The target was erythroid membrane-associated protein-like, from Chinchilla lanigera.

Target sequence: MEELERITKELEYRKRFIKQCLKAARGFAEDIVLDEDTAHPQLLVSEGGKHVECLSEERAVPESPGRFTFLRAVLGRNSFSSGSHYWEVDVGGSERWAVGLCSESVDRKTYFVNIHPGNGFWSINRTSHNYRALYLHCHNFSVVAPPSVVGIYLQYEQGLISFYDVKQLTVLHTFTGKFSGPLRPCFLTGFCTPGHYPGLFIRPVPPPQALVLPRAT

Starting binder sequence: MKTKKELIEEIIELINEFFEKFDELESSMKSEEDMDKLLENNPQIQNAKAEFQFEPDNDKEAFEFLKVYSKEKLEKILDFLKEALEILKEELKK

Co-folded model of the target and the binder:
Amino acid sequence: MEELERITKELEYRKRFIKQCLKAARGFAEDIVLDEDTAHPQLLVSEGGKHVECLSEERAVPESPGRFTFLRAVLGRNSFSSGSHYWEVDVGGSERWAVGLCSESVDRKTYFVNIHPGNGFWSINRTSHNYRALYLHCHNFSVVAPPSVVGIYLQYEQGLISFYDVKQLTVLHTFTGKFSGPLRPCFLTGFCTPGHYPGLFIRPVPPPQALVLPRAT
Amino acid sequence: MKTKKELIEEIIELINEFFEKFDELESSMKSEEDMDKLLENNPQIQNAKAEFQFEPDNDKEAFEFLKVYSKEKLEKILDFLKEALEILKEELKK
């Protein structure tokens, strides 16, 4: 009884702290818009640059110097070289995804691009029931429940990129490092199963004192 | 000469084994730094990992992932997986 009560109070305190962190982070909300010119030919950007899904076939798309031709990825048009920035991604309909940030300079055109900080990627992924922070090694982490909304918070000068489960009020992972040059939001949609993947949606971020209902499905 | 379908089916078998062995090797490491050093010294493992950073849930999903590749690309993938698996198995013996 005393041990259970102590653990319960510690969990309540942690959730309150994370709620305050999210409130502060939401003060730096960004209007993220997907850059269709960067999208791999199997990715369909829609909803005015707010949704991406993976198709079973490649689309006929214009050539673009910035387009991913192998990695099934797309970038936000936003580019950050300083300051604090926050956005939220609805991942609840997808069992396979990756979200985060990458350097403007990442390789878009060759095979064998490992996704990790040494190559200019800072991202987390889900593969079935596994959640990983993407380093050169695998870094699995546990979740209390499958995340439906992931909050991403860049603090450029501090060298921090934090990932939150917005609904469960937990920290999924935090990267630490030194950033140089512009960073862009990045999104990967995993395997392309026809008719099975609703994709990823960039969620509107509510003001700090109000909650916006989840995007209607 | 293998068909594209036969190549894909062989790759799927090796993908499942690769991630099983990769996870086993990583769990046996004393530190993340030791694992990073091993990976830096073994580009074959890095290349195989890069191809399959999104692990398939099942054979059908893996097939859908692989069928968009040319036969030439699939043959390259098969070669990298075989090399990576051999190195993983040798490292696990240590």
């Amino acid at each position: 009884m005393e041990e259970l009560e102590r653990i319960t109070k510690e969990l309540e305190y942690r959730k309150r702290f994370i709620k305050q962190c999210l409130k502060a982070a939401r003060g730096f909300a960004e209007d993220i818009v997907l850059d269709e010119d960067t999208a791999h030919p199997q990715l369909l950007v829609s909803e005015g640059g707010k949704h991406v899904e993976c198709l079973s076939e490649e689309r006929a798309v214009p050539e673009s110097p910035g387009r991913f031709t192998f990695l099934r990825a797309v970038l936000g048009r936003n580019s950050f070289s300083s300051g604090s920035h926050y956005w939220e991604v609805d991942v609840g309909g997808s069992e396979r995804w990756a979200v985060g940030l990458c350097s403007e300079s990442v390789d878009r055109k060759t095979y064998f691009v490992n996704i990790h900080p040494g190559n200019g990627f800072w991202s987390i992924n889900r593969t079935s029931h596994n959640y990983r922070a993407l380093y050169l090694h695998c870094h699995n982490f546990s979740v209390v429940a499958p995340p439906s909304v992931v909050g991403i918070y860049l603090q450029y000068e501090q060298g921090l990129i934090s990932f939150y489960d917005v609904k469960q009020l937990t920290v999924l992972h935090t990267f630490t490092g030194k950033f140089s040059g512009p960073l862009r939001p990045c999104f990967l949609t995993g395997f392309c199963t026809p008719g099975h993947y609703p994709g990823l949606f960039i969620r509107p971020v509510p003001p700090p004192q109000a909650l916006v209902l989840p995007r209607a499905t | 000469m293998k068909t594209k379908k036969e190549l894909i089916e062989e790759i799927i078998e090796l993908i499942n084994e690769f991630f099983e062995k990769f996870d086993e090797l990583e769990s046996s490491m004393k530190s993340e730094e030791d694992m990073d050093k091993l990976l830096e010294n073994n580009p074959q493992i890095q290349n195989a990992k890069a191809e399959f950073q999104f692990e398939p849930d099942n054979d059908k999903e893996a097939f859908e992932f692989l069928k968009v590749y040319s036969k030439e690309k699939l043959e390259k993938i098969l070669d990298f997986l075989k090399e990576a698996l051999e190195i993983l198995k040798e490292e696990l013996k240590k």

All structures and binding effects described here were predicted from computer models, not measured.

## Mutant 1

For E9Q+F22Y+Q53D+E64N, the predicted verdict was an impaired binder. In the parent, Gln53 of helix 3 lay against target Ile115 and made a backbone hydrogen bond to target Asn125, while the other substituted residues had little or no contact. A shorter, charged aspartate may have suited this site poorly, but the mutant could not be placed reliably, leaving the cause open.

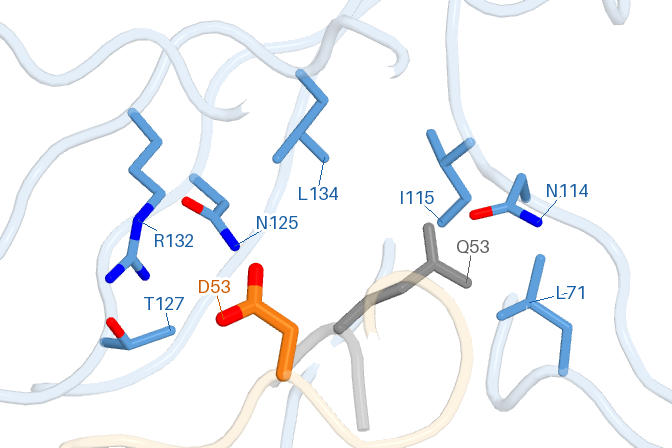
Q53D, overlaid on the parent's pose near target Ile115 and Asn125, with the old side chain gray, the new one orange and target residues blue. In every panel, a dashed line is a polar contact in that particular model; the description keeps to bonds found in a majority of the models.

## Mutant 2

As a result of D36S+E40R+E61D, predicted affinity decreased. The binder's Asp36, in helix 2, had hydrogen-bonded to target His137, and its Glu61, in helix 4, had formed a salt bridge with target Arg96. Glu40 had only grazed target Leu136. Shortening the two contacting side chains may have strained their bonds, though no dependable pose emerged to show it.

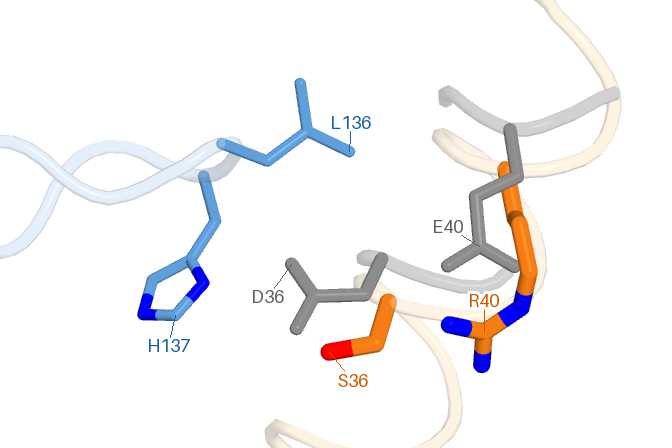
D36S+E40R, overlaid on the parent's pose beside target Leu136 and His137.

## Mutant 3

Against the target, D36E+E61P made for a worse binder in the model, with no settled binding position. Glu36 kept the charge that had faced target His137 but added length. Pro61 removed the charge that had paired with target Arg96, and proline can also distort a helix.

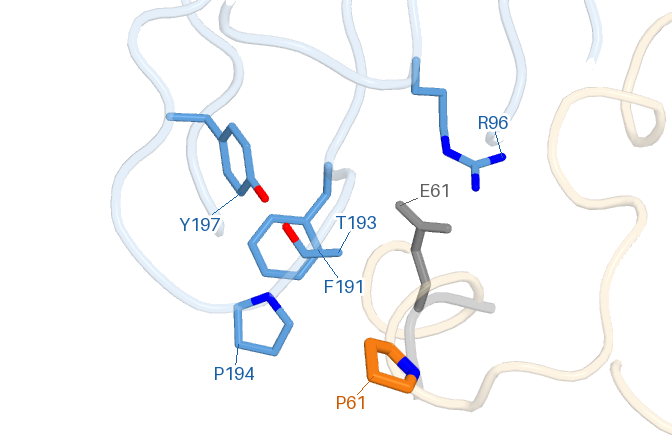
E61P near target Arg96 and Phe191.

## Mutant 4

With F22L+F54L+E61Q, the binder was expected to bind less avidly, and its placement was uncertain. The parent's Phe54, in helix 3, nestled among target Trp97, Ala98, Thr127, Leu188 and Gly190, a site that leucine might fill less well. Gln61 could not form the salt bridge to target Arg96, which offered a second explanation. Phe22 had been peripheral.

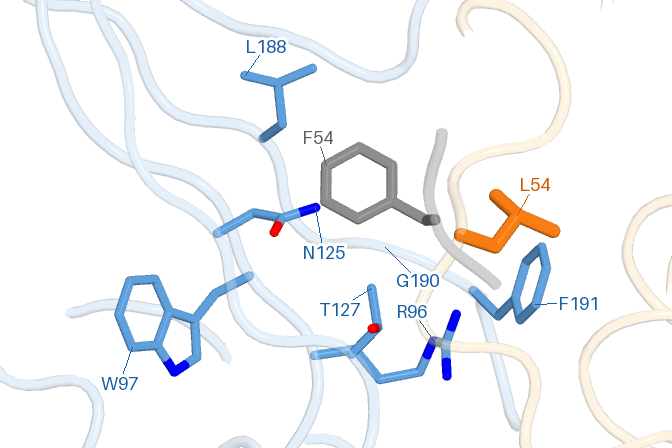
F54L, overlaid on the parent's pose among target Trp97, Thr127 and Leu188.

## Mutant 5

The modelled grip of K49E+F65Y+K73P loosened. Each substitution altered a contact: Lys49 had hydrogen-bonded to the backbone of target Tyr135, Phe65 had rested on target Phe191, and Lys73 on target Tyr111. Charge reversal, an added hydroxyl or a proline in helix 5 could each have contributed, and without a trustworthy pose they could not be separated.

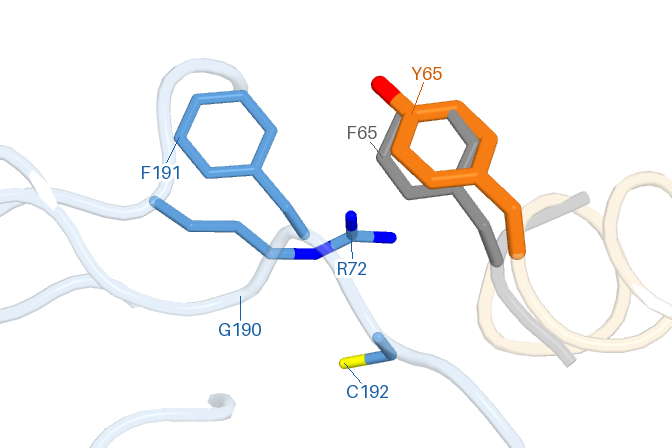
F65Y near target Arg72 and Phe191.

## Mutant 6

Taken together, E32S+D36N probably disfavored binding in the prediction. Both parental acids lay against target His137, with Asp36 hydrogen-bonded to it. Removing their charges may have weakened helix 2's attraction to the histidine, but the mutant's position was unresolved.

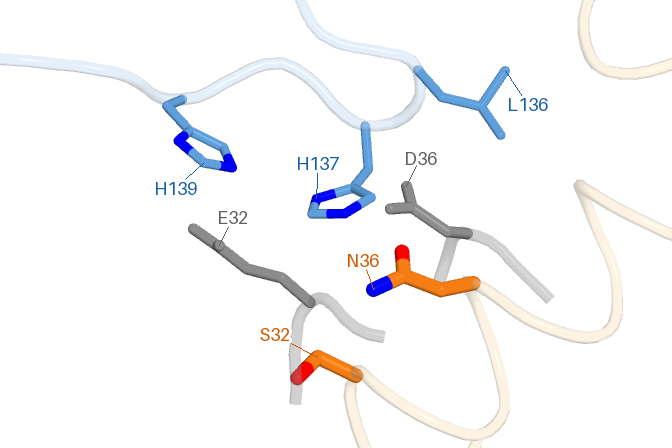
E32S+D36N beside target Leu136, His137 and His139.

## Mutant 7

The computed verdict on E40L+K76W was a greatly improved binder. Leu40 settled against target Leu136, which Glu40 had only brushed. In helix 5, Trp76 covered target Tyr111 and Phe112, where Lys76 had scarcely reached the tyrosine. The binder's Glu51 also moved from target Phe112 to a hydrogen bond with Tyr111.

Both substitutions replaced a charge with a hydrophobic group next to nonpolar target surface, so better burial was a plausible reason, although neither was tested alone. This mutant became the parent.

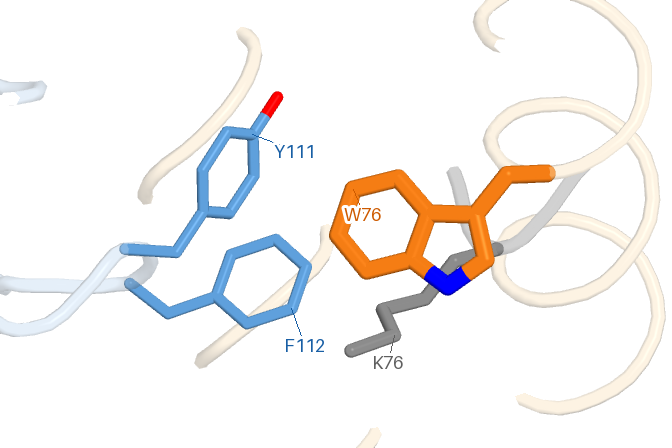
K76W beside target Tyr111 and Phe112.

## Mutant 8

Predicted affinity fell sharply with A50G+Q53M+F54T+E55M, and no convincing complex formed in the model. Helix 3 gave up the Ala50 methyl against target Phe112 and Asn114, the Phe54 ring beside target Trp97, and the Glu55 charge paired with target Arg132. Gln53, next to target Ile115, also lost its amide. So much changed that no single substitution could be blamed.

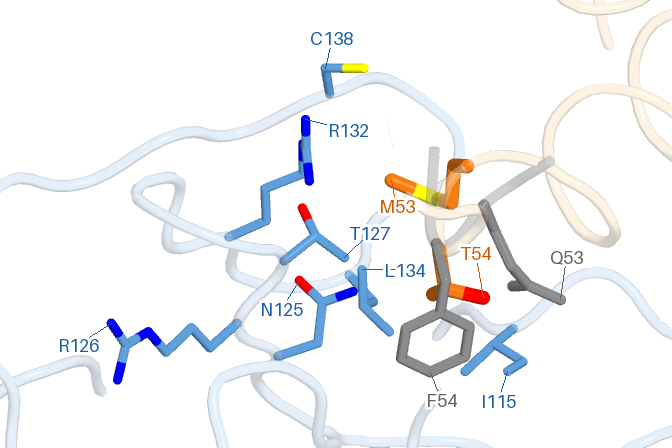
Q53M+F54T near target Ile115, Asn125, Thr127 and Arg132.

## Mutant 9

A50M+E61D made for a much worse binder by prediction, again without a reliable pose. Ala50 had fitted against target Phe112 and Asn114, where methionine may have been too bulky. Glu61 had bridged to target Arg96 while lying near the like charge of target Glu95, so the effect of shortening it was hard to judge.

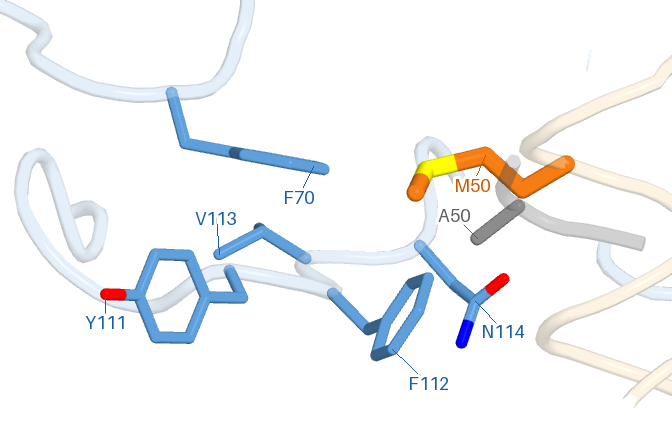
A50M near target Phe112, Val113 and Asn114.

## Mutant 10

With E26Y+Q46R, the binder was predicted to bind less avidly. In helix 1, Tyr26 leaned on target His137 but lost Glu26's hydrogen bond to the backbone of target Cys138. Arg46 lay against target Asn114 and Leu136 without Gln46's backbone hydrogen bond to Asn114. The new packing, including that of the binder's Glu51 on target Phe112, apparently did not compensate.

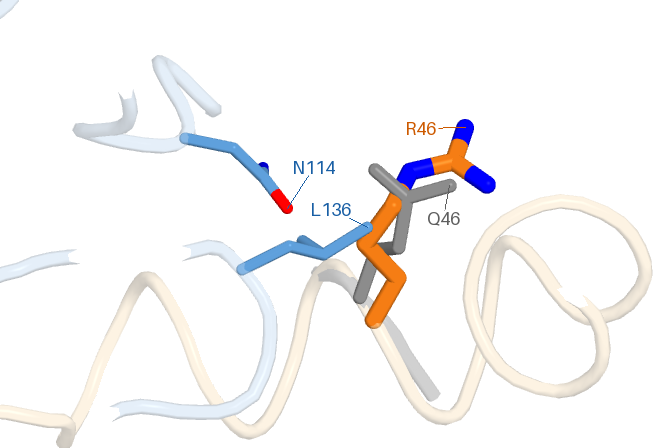
Q46R beside target Asn114 and Leu136.

## Mutant 11

The computed grip of D36E+F54W loosened greatly. Glu36 still hydrogen-bonded to the side chain of target His137 but no longer to its backbone, and the binder's Met35 lost contact with that histidine. Trp54 remained against target Trp97 and Ala98, but traded Thr127 and Gly190 for Arg96, Leu188 and Thr189. The larger ring may have fitted poorly, although the disturbance at helix 2 could also have mattered.

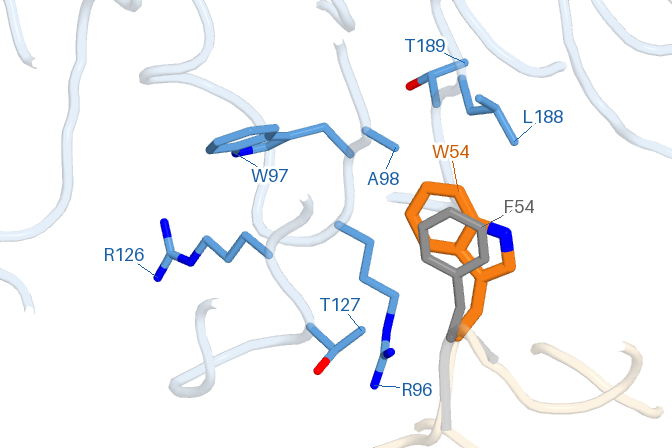
F54W among target Arg96, Trp97, Leu188 and Thr189.

## Mutant 12

As a set, Q46S+E51V+F80H+L81I appeared to favor binding in the model. Val51 gave up Glu51's hydrogen bond to target Tyr111 and rested on target Phe112, a natural partner for a nonpolar side chain. Ser46 and His80 made lighter contact than their predecessors, and position 81 stayed away from the target.

Meanwhile, the binder's Gln53 gained contacts with target Phe70 and Leu71, including a hydrogen bond to the Phe70 backbone. Helix 3 may therefore have seated more favorably. All four substitutions passed into the new parent.

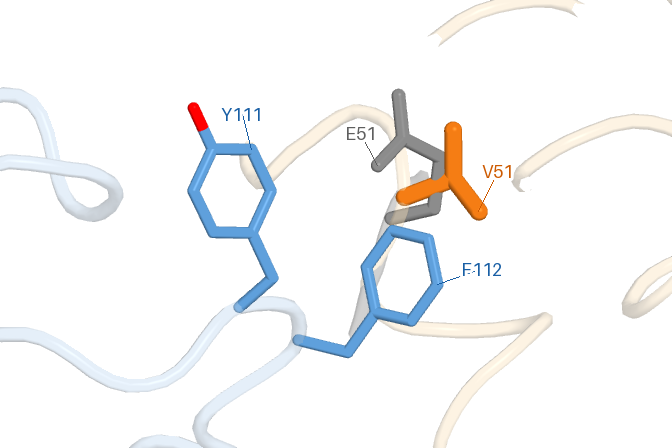
E51V beside target Tyr111 and Phe112.

## Mutant 13

For E32K+L39F+K49A+F54A, the modelled verdict was a severely impaired binder. Lys32 and Phe39 preserved the contacts of helix 2 around target His137, and Lys49 had offered little to lose. Ala54, however, hardly reached the target, whereas Phe54 had engaged target Arg96, Trp97, Leu188, Thr189 and Gly190. Emptying this site was the likeliest cause, and new contacts near target Phe70 did not offset the loss.

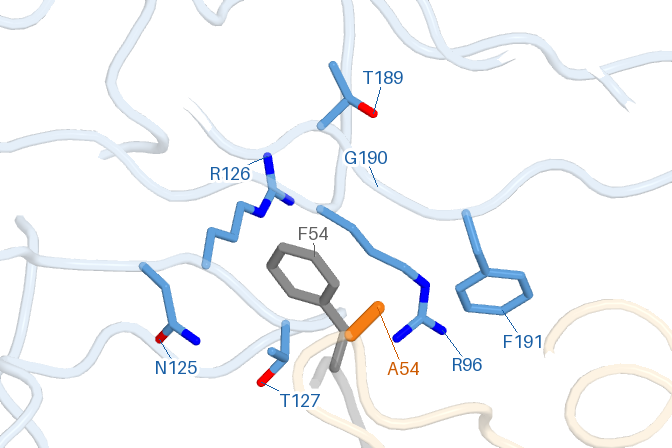
F54A near target Arg96, Thr127 and Thr189.

## Mutant 14

E32Q+D36Q+A50L+D57S lowered the computed affinity. The two glutamines left contacts near target His137 much as before, and Leu50 reached target Asn114 as well as Phe112. Ser57, in the loop after helix 3, lost Asp57's salt bridge to target Arg96 and hydrogen bond to target Ser128. That loss could have explained the result, as could crowding by Leu50, since the binder's Gln53 and Tyr69 also lost packing.

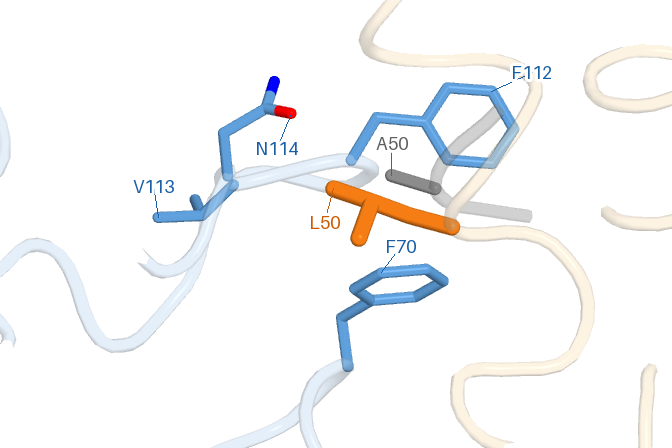
A50L near target Phe70, Phe112 and Asn114.

## Mutant 15

E32K+L40A+N47D yielded a worse binder in the prediction. All three contacts faded: position 32 with target His137, position 40 with target Leu136, and position 47 with target Phe112. Alanine offered less hydrophobic surface than leucine, and charged aspartate was probably a poorer neighbor than asparagine for an aromatic ring.

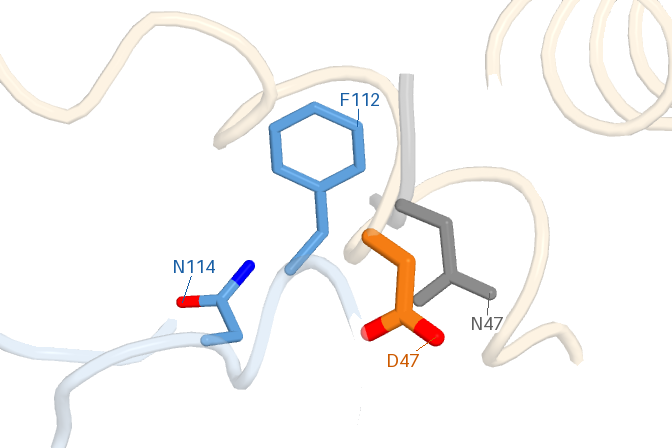
N47D beside target Phe112 and Asn114.

## Mutant 16

With E26F+D36E, the binder was expected to bind about as avidly as before. Phe26 made fuller contact with target His137, while Glu36 only skimmed target Leu136. Both original residues had been marginal in this parent, so perhaps little was at stake. The parent was retained.

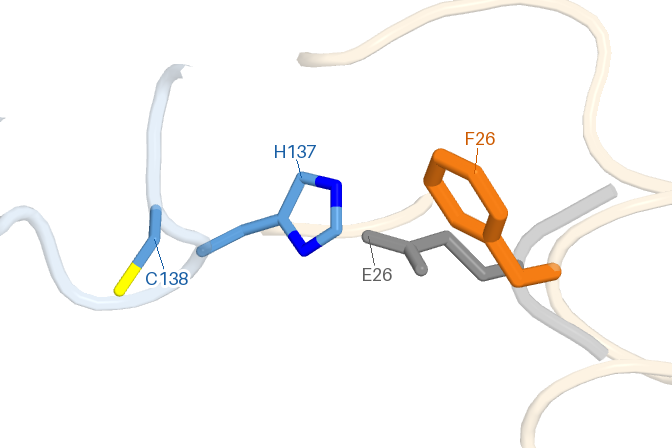
E26F near target His137 and Cys138.

## Mutant 17

The predicted grip of M35L+F65W tightened. Leu35 kept Met35's contact with target His137, and the binder's Glu32 gained a hydrogen bond to that histidine. In helix 4, Trp65 extended beyond target Phe191 to Arg72 and Gly190. The broader ring plausibly covered this surface better, though either substitution could have supplied the gain. Both were carried forward.

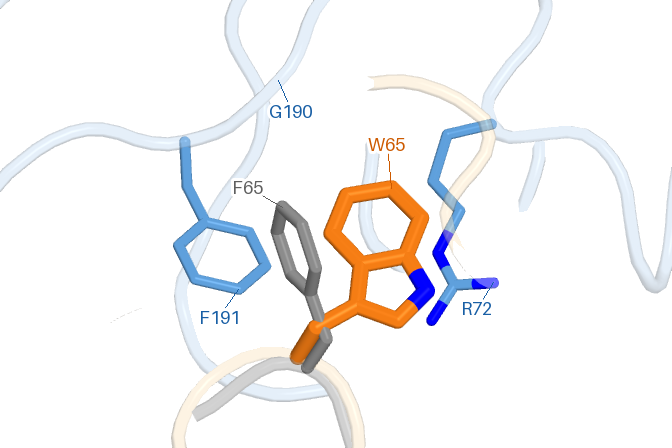
F65W against target Arg72, Gly190 and Phe191.

## Mutant 18

In combination, D36E+E61D+W76K appeared to favor binding in the model, and the mutant replaced the parent. Glu36 lost the hydrogen bonds that Asp36 had made to target His137 in this parent, and the binder's Glu32 also let go. Asp61 exchanged the salt bridge with target Arg96 for contact with target Phe191. The restored Lys76 touched target Tyr111 but not Phe112.

These losses did not explain the improvement. A possible reason lay at the binder's Asn47, which gained hydrogen bonds to the backbone of target Phe112 and Asn114 and contact with Val113. D36E and E61D had both appeared in poorer mutants, so their effects may have depended on context.

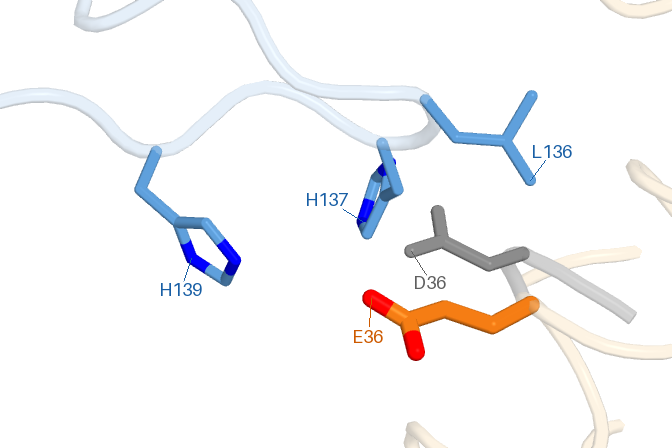
D36E near target Leu136, His137 and His139.

## The resulting design

Mutant 18 was the best design overall, predicted to bind far better than the start through a confidently modelled interface. It carried M35L+D36E+E40L+Q46S+E51V+E61D+F65W+F80H+L81I.

Final binder sequence: MKTKKELIEEIIELINEFFEKFDELESSMKSEEDLEKLLLNNPQISNAKAVFQFEPDNDKDAFEWLKVYSKEKLEKILDHIKEALEILKEELKK

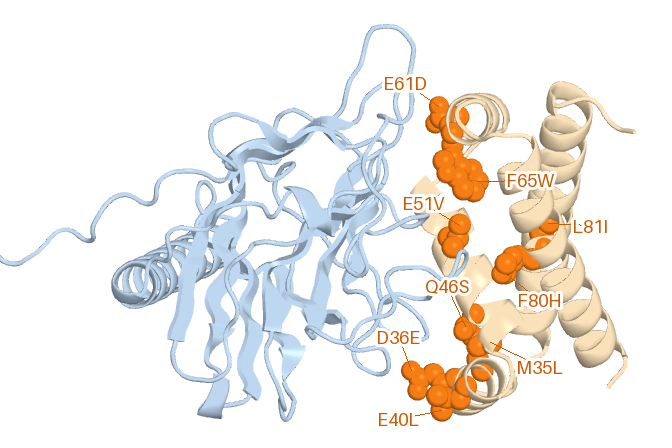
The final complex, with the target pale blue, the binder pale orange and side chains that differ from the start as orange spheres.

## What the target wanted

The predictions favored an interface built around helix 3, although no substitution was tested alone. Phenylalanine at binder position 54 suited the site around target Trp97, Thr127 and Leu188, and every mutant with a smaller or larger residue there fared worse. The same held for alanine at 50. Near target Phe112, the favored design had a nonpolar valine at 51 and a neutral asparagine at 47 that bonded to the target backbone.

On the flanks, the models favored leucines at binder positions 35, 39 and 40 against target Leu136 and His137, and tryptophan at 65 against target Phe191. The binder's Lys73, Lys76, Ile77 and His80 covered target Tyr111, and tryptophan at 76 proved dispensable. Acids at 55 and 57 paired with target Arg72 and Arg96, while positions 36 and 61 could give up their original polar bonds.

The predictions argued against resizing binder residues 50 or 54, removing the acids at 55 or 57, shrinking Leu40, charging position 47, or placing proline in the contacting helices.